Side-chain chemistry at a nanobody interface with ribonuclease VapC

An acidic protein surface poses a problem of compensation. Carboxylates are well solvated, and a binder that covers them must replace the lost water with charged or hydrogen-bonding partners while also fitting the nonpolar groups between them. The site considered here, a largely helical face of the bacterial ribonuclease VapC, presents this mixture to a nanobody of 115 residues. All structures and binding effects described below are model predictions, and none is an experimental finding.

Target sequence: MSIPSRCVVDASVGIKLIVCEDLSDQATELLSDPHVALDVPDLFFVECANVLWKKVRRGEYLADDAVGDLADLRDIEPSIVSTADLVERAFLIANAEDISAYDACYVALADSLAVPLVTADDRLAAKLAGTGHRVLTLGEM

Starting nanobody: EVQLVESGGGLVQAGESLRLSCAASGSVRGIKRMGWYRQPPGKQREGVAAIRGDGTKNYAESVKGRFAISKANAKNTVYLQMNSLRPEDTAVYYCKVRVGLKRYWGQGTQVTVSS

The predicted pose of the binder on its target:
């Protein structure tokens, strides 16, 4: 089980760092390793914010904790790519693989960089298994 | 590695007060936040109150004006003063501590408020 030297991470990994005890050690190891170059589409931050907002709205999470968590994700300083630069390729991937355009943005970025996408979403990983897209699950790391 | 020890829970009557404590030990340098969450019977865990290293406090709306959070930095301990307790405050109360990117949760302490 080796950590890649460069990868794309999706919001499911960011959320494992923040709010989930299961796999949070693996997410922390990946996201805090200075030898791993991390890339995300700008969508990553919006998706994490939306998950936290839903938890706050339901009373499950304190708003101040959520703001601090988003600041922590920003302070990881991943390389950020505009979804405007990804969306055409992402659409083709979404259509071919029957995944959401949101997920396909991460796949498109990983393909463009020739690096793996790391996800904590086992359903996404299963849908992409046997395709030409490199996907690693957080649990197998 | 951080260990959290909660104390101060118990059975009280409505309108009474309790004070919860959570002491953090181990690798406790750089604590960014300490706070409390609670899980009422049969419900999802919910946020109660938190305090930052700089003293900034945040409360859930349901407890504002009744609960007060504070800390003793020298002891790495956070306190929750719970006044004017109501039966709906009955829950297991969990301490949460943030150190760097790591989040630590205590094992919980039961608070039961009878009418």
């Amino acid at each position: 089980m080796s950590i890649p030297s460069r990868c794309v991470v999706d919001a499911s990994v960011g959320i494992k760092l923040i709010v989930c005890e299961d796999l949070s050690d693996q997410a922390t190891e990946l996201l805090s390793d200075p030898h791993v170059a991390l890339d995300v589409p700008d969508l990553f931050f919006v998706e994490c914010a939306n998950v936290l907002w839903k938890k706050v709205r339901r009373g499950e999470y304190l708003a101040d904790d959520a703001v601090g968590d988003l600041a922590d994700l920003r302070d990881i300083e991943p390389s950020i790519v505009s979804t405007a630069d990804l969306v055409e390729r992402a659409f083709l991937i979404a259509n071919a693989e029957d995944i959401s355009a949101y997920d396909a943005c991460y796949v498109a970025l990983a393909d463009s960089l020739a690096v793996p996408l790391v996800t904590a979403d086992d359903r996404l990983a299963a849908k992409l298994a046997g395709t030409g897209h490199r996907v690693l699950t957080l649990g197998e790391m | 590695e951080v260990q959290l020890v909660e104390s101060g829970g118990g059975l009280v009557q409505a309108g009474e007060s309790l004070r919860l404590s959570c002491a953090a030990s181990g690798s406790v340098r750089g604590i960014k936040r300490m706070g409390w969450y609670r899980q009422p019977p049969g419900k999802q865990r919910e946020g109660v109150a938190a305090i930052r290293g700089d003293g900034t406090k945040n409360y859930a709306e349901s407890v504002k004006g009744r609960f007060a959070i504070s800390k003793a930095n020298a002891k790495n301990t956070v306190y929750l003063q719970m006044n004017s307790l109501r039966p709906e405050d009955t829950a297991v109360y969990y301490c949460k501590v943030r150190v760097g990117l790591k989040r630590y949760w205590g094992q919980g302490t039961q608070v039961t408020v009878s009418s």

Residues are numbered sequentially along each chain, without an antibody numbering scheme. In the starting model, the binder's Lys32 and Arg33 in CDR1, Arg52 in CDR2, and Arg98, Lys102 and Arg103 in CDR3 form salt bridges with target aspartates. The binder's framework meets the target loop running from Gly59 to Leu62. Each design is made from, and compared with, the baseline, meaning the best design so far.

1. If Asn58Lys is summed up briefly, its predicted binding is far worse. The binder's Asn58, in CDR2, rests against target Asp64, whereas the lysine variant cannot be placed reliably on the target. A positive charge beside an aspartate seems attractive, and the contacts do not explain the loss, although a long, flexible side chain may fit this position poorly. The baseline is unchanged.

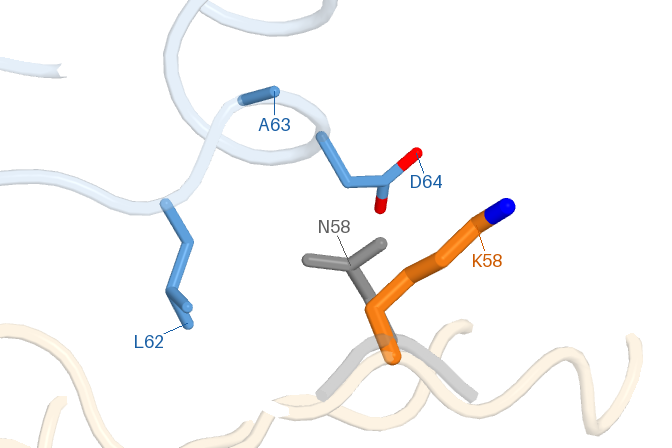
Asn58Lys near target Leu62, Ala63 and Asp64, with the old side chain in gray, the new one in orange and the target's residues in blue. These views use one predicted model apiece and draw its polar contacts as dashes; the text goes by what most predictions agree on, which may be fewer bonds.

2. The variant combining Arg33Lys and Tyr59Val looks like a much weaker binder than the baseline in the prediction. The binder's Arg33 forms salt bridges with target Asp64 and Asp65 and lies against Gly68, while its Tyr59, in CDR2, only grazes target Leu62. Lysine keeps the charge but lacks arginine's broad hydrogen-bonding head. With two swaps and no dependable model of the complex, neither can be singled out, and both are dropped.

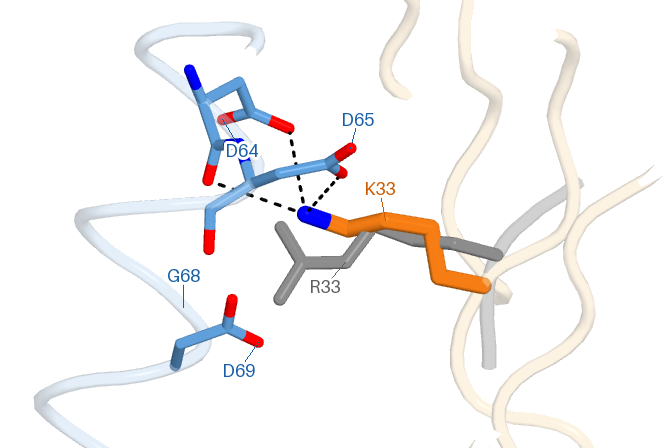
Arg33Lys with target Asp64, Asp65, Gly68 and Asp69.

3. Binding is evaluated for Asn58His, which is predicted neither to help nor to hurt. Histidine keeps the contact with target Asp64 and adds a hydrogen bond to it. Set beside the lysine result, this suggests that the position accepts a compact polar group, although the added bond brings no evident gain. The baseline retains Asn58.

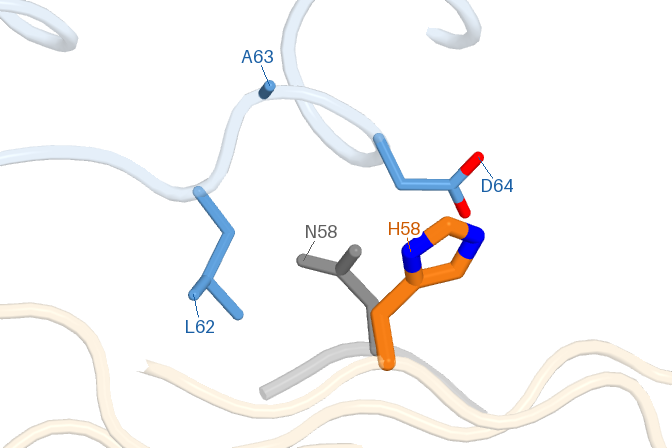
Asn58His with target Leu62, Ala63 and Asp64.

4. Predicted binding with Arg33Ile and Tyr59Arg worsens sharply. Isoleucine cannot reproduce the salt bridges from the binder's Arg33 to target Asp64 and Asp65, and arginine puts a charge where the binder's Tyr59 had only a marginal contact. No reliable bound arrangement emerges. The same two positions change together as in design 2, so their effects remain entangled, and the baseline stands.

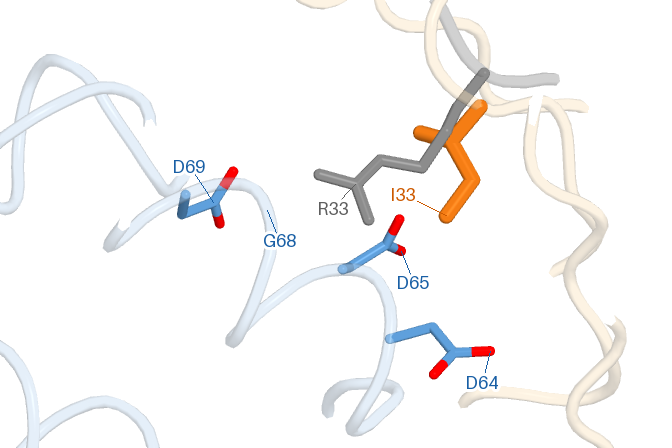
Arg33Ile with target Asp64, Asp65, Gly68 and Asp69.

5. In brief, the predicted effect of Lys32Arg with Lys102Asp is a large loss. In the baseline, the binder's Lys32 pairs with target Asp72, and its Lys102 pairs with target Asp25 while lying against Thr28. The first swap conserves charge, but the second reverses it beside a carboxylate. Repulsion is a plausible cause, though the variant has no trustworthy docked structure and the swaps are not separated. Neither is kept.

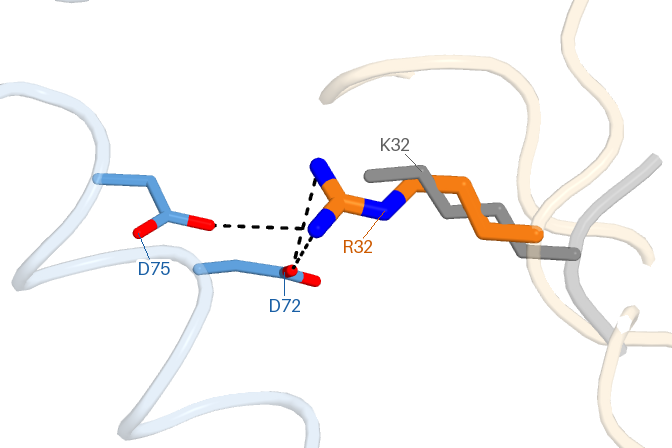
Lys32Arg with target Asp72 and Asp75.

6. The Tyr59Asp variant looks, by prediction, like neither a better nor a worse binder than the baseline. Aspartate, like tyrosine, only brushes target Leu62, and elsewhere the binder's Arg98 gains a hydrogen bond to the backbone of target Gly68. Tolerance of so different a side chain suggests that position 59 contributes little directly, without showing that valine or arginine is harmless there. Tyr59 stays.

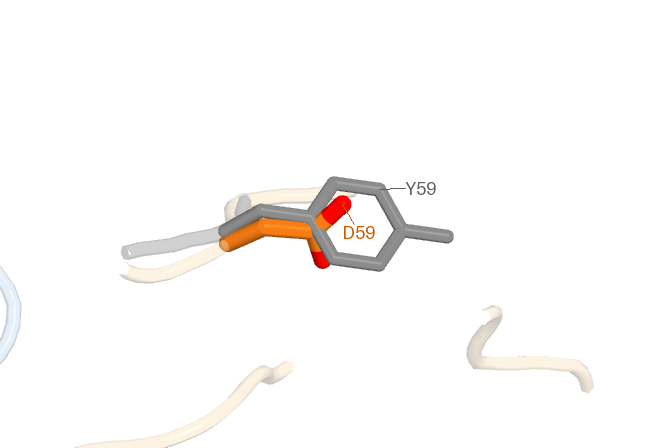
Tyr59Asp, with no target residue near enough to be drawn.

7. Evaluation of Arg52Asn together with Lys102Tyr predicts that the pair hurts binding severely. The swaps remove the positive partners of two target residues, Asp64 for the binder's Arg52 and Asp25 for its Lys102. Asparagine and tyrosine can donate hydrogen bonds but cannot balance a charge. The model finds no convincing placement, and the loss cannot be apportioned between them. The baseline is retained.

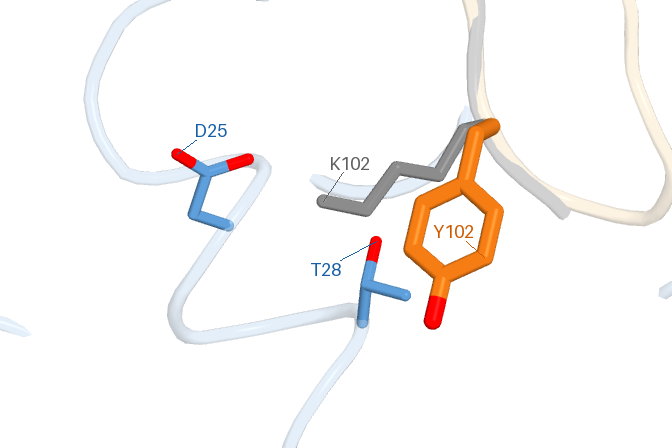
Lys102Tyr, with the variant laid onto the earlier design's pose, beside target Asp25 and Thr28.

8. Binding with Lys102Asn is predicted to worsen. The short, neutral amide loses the salt bridge to target Asp25 and keeps only a faint contact with Thr28. This single swap isolates position 102, and suggests that lysine's reach and charge are useful there, a reading consistent with designs 5 and 7. Lys102 remains in the baseline.

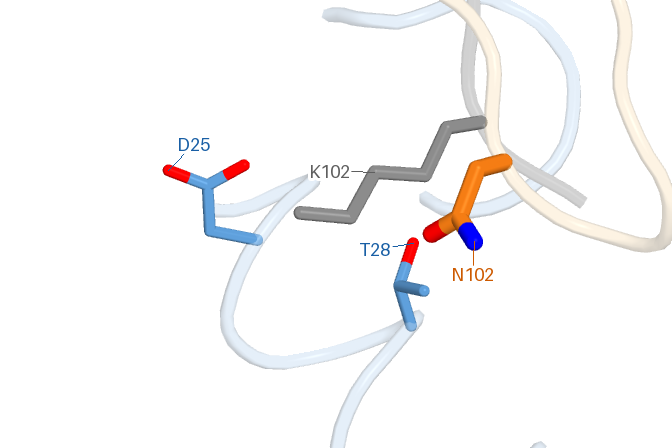
Lys102Asn with target Asp25 and Thr28.

9. In a word, the prediction for Leu101Phe is worse. The binder's Leu101, in CDR3, sits against target Leu17, Ser32 and Asp72. Phenylalanine is also hydrophobic, but its rigid, flat ring may not fit a space that suits a branched aliphatic group. This remains an inference, since the variant's position on the target is uncertain. The swap is not adopted.

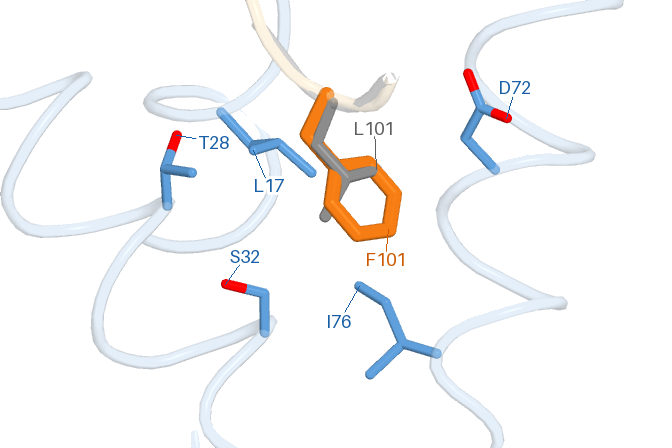
Leu101Phe with target Leu17, Thr28, Ser32, Asp72 and Ile76.

10. The Leu101Tyr variant looks like a poorer binder than the baseline in the model. Tyrosine offers a hydroxyl that could in principle bond to target Ser32 or Asp72, both neighbours of the leucine, yet again no dependable complex results. The similar behaviour of the two aromatic residues points to size or shape as the likely difficulty. Leu101 is kept.

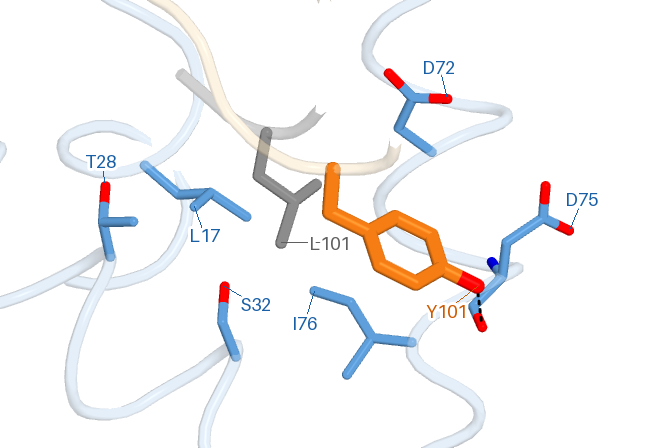
Leu101Tyr with target Leu17, Thr28, Ser32, Asp72, Asp75 and Ile76.

11. Binding is evaluated for Arg98Lys with Arg103Ile, and the pair is predicted to help. Previously the binder's Arg98 paired with target Asp72, and its Arg103 with both Asp69 and Asp72. Lys98 now bridges both aspartates, while Ile103 makes a hydrophobic contact with target Ile18. The binder's Lys32 also settles against target Asp72. One cation apparently serves where two were crowded, freeing the other position for nonpolar contact, although neither swap can be credited alone. Both are carried into a new baseline.

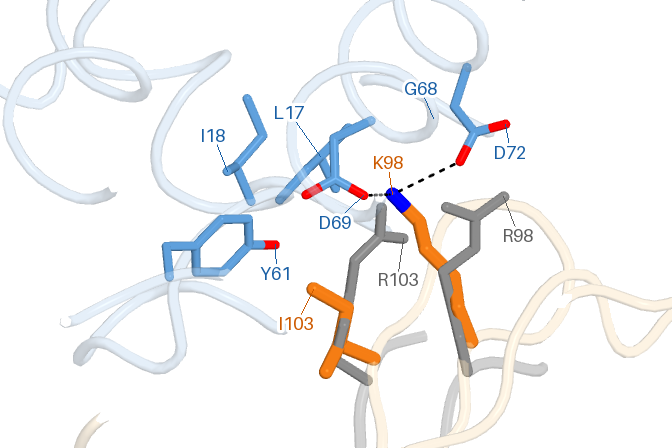
Arg103Ile and Arg98Lys with target Leu17, Ile18, Tyr61, Gly68, Asp69 and Asp72.

12. Predicted binding with Arg33Ser holds. In the current baseline, the binder's Arg33 forms salt bridges with target Asp65, Asp69 and Asp72 and lies against Gly68, whereas serine scarcely reaches Asp65. The contacts do not explain why so much can be given up, though the binder's Lys32 and Lys98 may compensate for the charge. Arginine is thus dispensable in this background, which cautions against blaming its loss alone for designs 2 and 4. The baseline keeps Arg33.

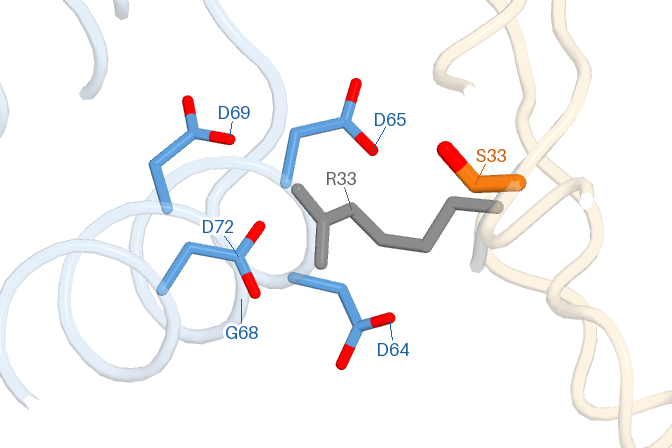
Arg33Ser with target Asp64, Asp65, Gly68, Asp69 and Asp72.

13. Summed up in a word, Arg52Lys with Leu101Tyr is predicted to be worse. Lysine at binder position 52 retains the charge but only skims target Asp64, losing the salt bridge. Tyr101 keeps the leucine's contacts with target Leu17, Asp72 and Ile76 but loses that with Ser32. Since the tyrosine was already unfavorable alone in design 10, the cost of the lysine is unresolved. Both swaps are discarded.

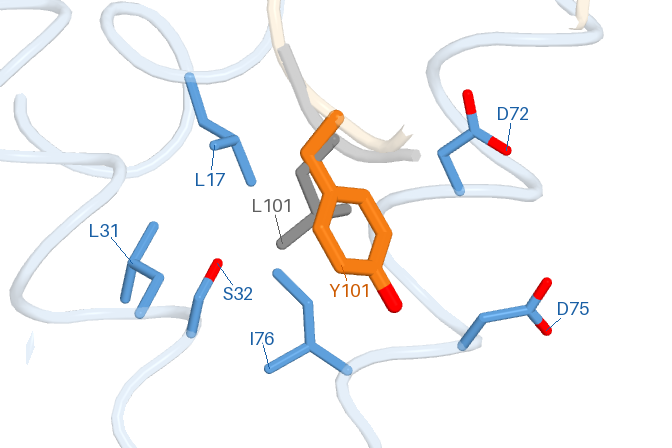
Leu101Tyr with target Leu17, Leu31, Ser32, Asp72, Asp75 and Ile76.

14. The variant carrying Arg52Val and Gly100Arg looks like a weaker binder than the baseline in the calculation. Valine gives up the salt bridge to target Asp64 and makes no persistent contact. Arg100, in CDR3, is as marginal to target Asp72 as the glycine was, and the binder's Lys32 loses its close fit against that residue. A new charge without a partner probably cannot replace a paired one, though loss of glycine's flexibility may also matter. The baseline stands.

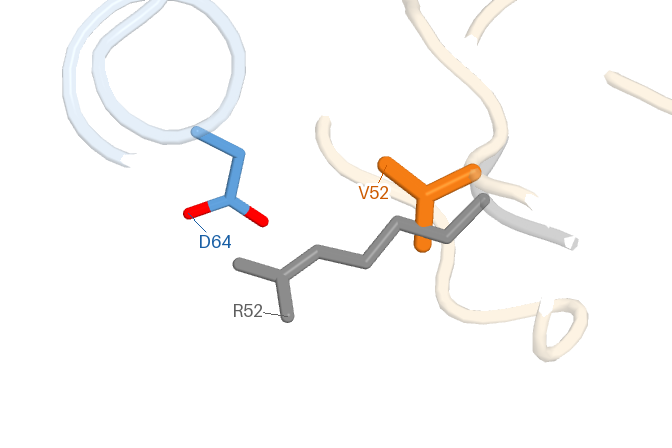
Arg52Val with target Asp64.

15. On evaluation, Ala50Asn is predicted to help binding. The binder's Ala50, in CDR2, makes only slight contact with target Leu62 and Asp65. Asparagine fits against Leu62, Asp64 and Asp65 and forms hydrogen bonds to both aspartates. Elsewhere the binder's Lys96 gains packing with target Tyr61, while its Lys32 loses packing with Asp72. The amide appears to fill an underused space while supplying donors to the carboxylates that line it. This design becomes the baseline.

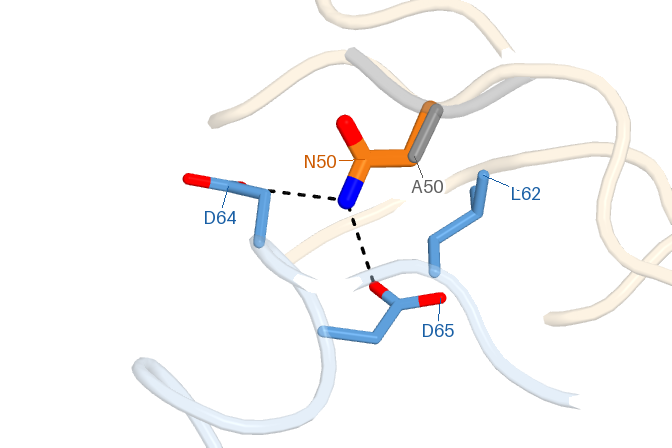
Ala50Asn with target Leu62, Asp64 and Asp65.

16. Binding with Asn50Asp and Lys98Arg is predicted to worsen greatly. Asp50 still touches target Leu62, but loses the hydrogen bonds and places a negative charge close to Asp64 and Asp65. Arg98 keeps both salt bridges, to target Asp69 and Asp72, and adds a hydrogen bond to the backbone of Leu17. The binder also loses the bond from Asn58 to target Asp64, and the packing of Lys96 with target Tyr61 and of Leu101 with target Leu17. Repulsion at position 50 is the likelier cause, although it is not isolated. Neither swap is kept.

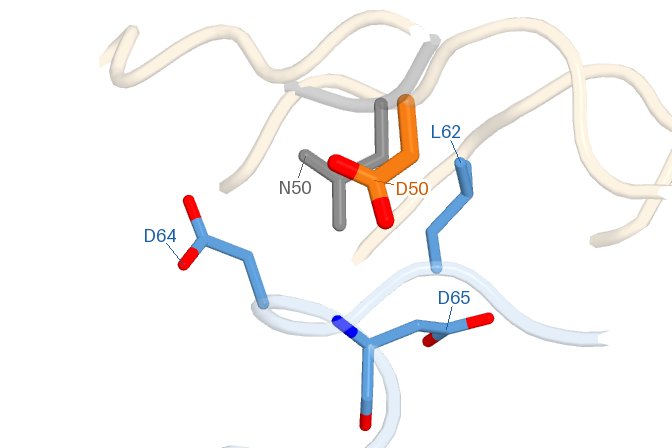
Asn50Asp with target Leu62, Asp64 and Asp65.

The best design overall is design 15, which carries Ala50Asn, Arg98Lys and Arg103Ile. Its predicted binding is far better than that of the starting nanobody, and its interface is modelled with moderate confidence.

Final nanobody: EVQLVESGGGLVQAGESLRLSCAASGSVRGIKRMGWYRQPPGKQREGVANIRGDGTKNYAESVKGRFAISKANAKNTVYLQMNSLRPEDTAVYYCKVKVGLKIYWGQGTQVTVSS

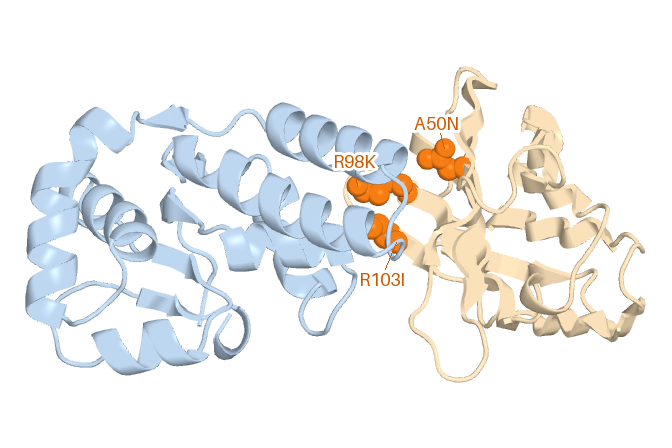
The whole final complex, with the target in pale blue, the binder in pale orange and the side chains that differ from the start as orange spheres.

For this target, the predictions favor positive charges placed to reach particular carboxylates: binder Lys102 for target Asp25, Lys98 for Asp69 and Asp72, and probably Arg52 for Asp64, although that arginine is only ever replaced alongside another swap. Beside target Asp64 and Asp65, they favor a neutral hydrogen-bond donor, asparagine, at binder position 50 and a compact polar residue at 58. The nonpolar patches appear to suit branched aliphatic side chains, with binder Leu101 against target Leu17, Leu31 and Ile76, and Ile103, in combination with Lys98, against target Ile18. The binder's Tyr37 and Lys96 engage target Tyr61 and Asp65 in the final model but are untested, while position 33 tolerates serine and position 59 aspartate.

The predictions argue against aromatic rings at binder position 101, lysine at 58, loss of the charge at 102 and, with less certainty about the cause, acidic side chains facing the target's aspartates. Despite the acidity of the site, they give no support to adding positive charge indiscriminately, and favor matching each side chain to the target groups within its reach.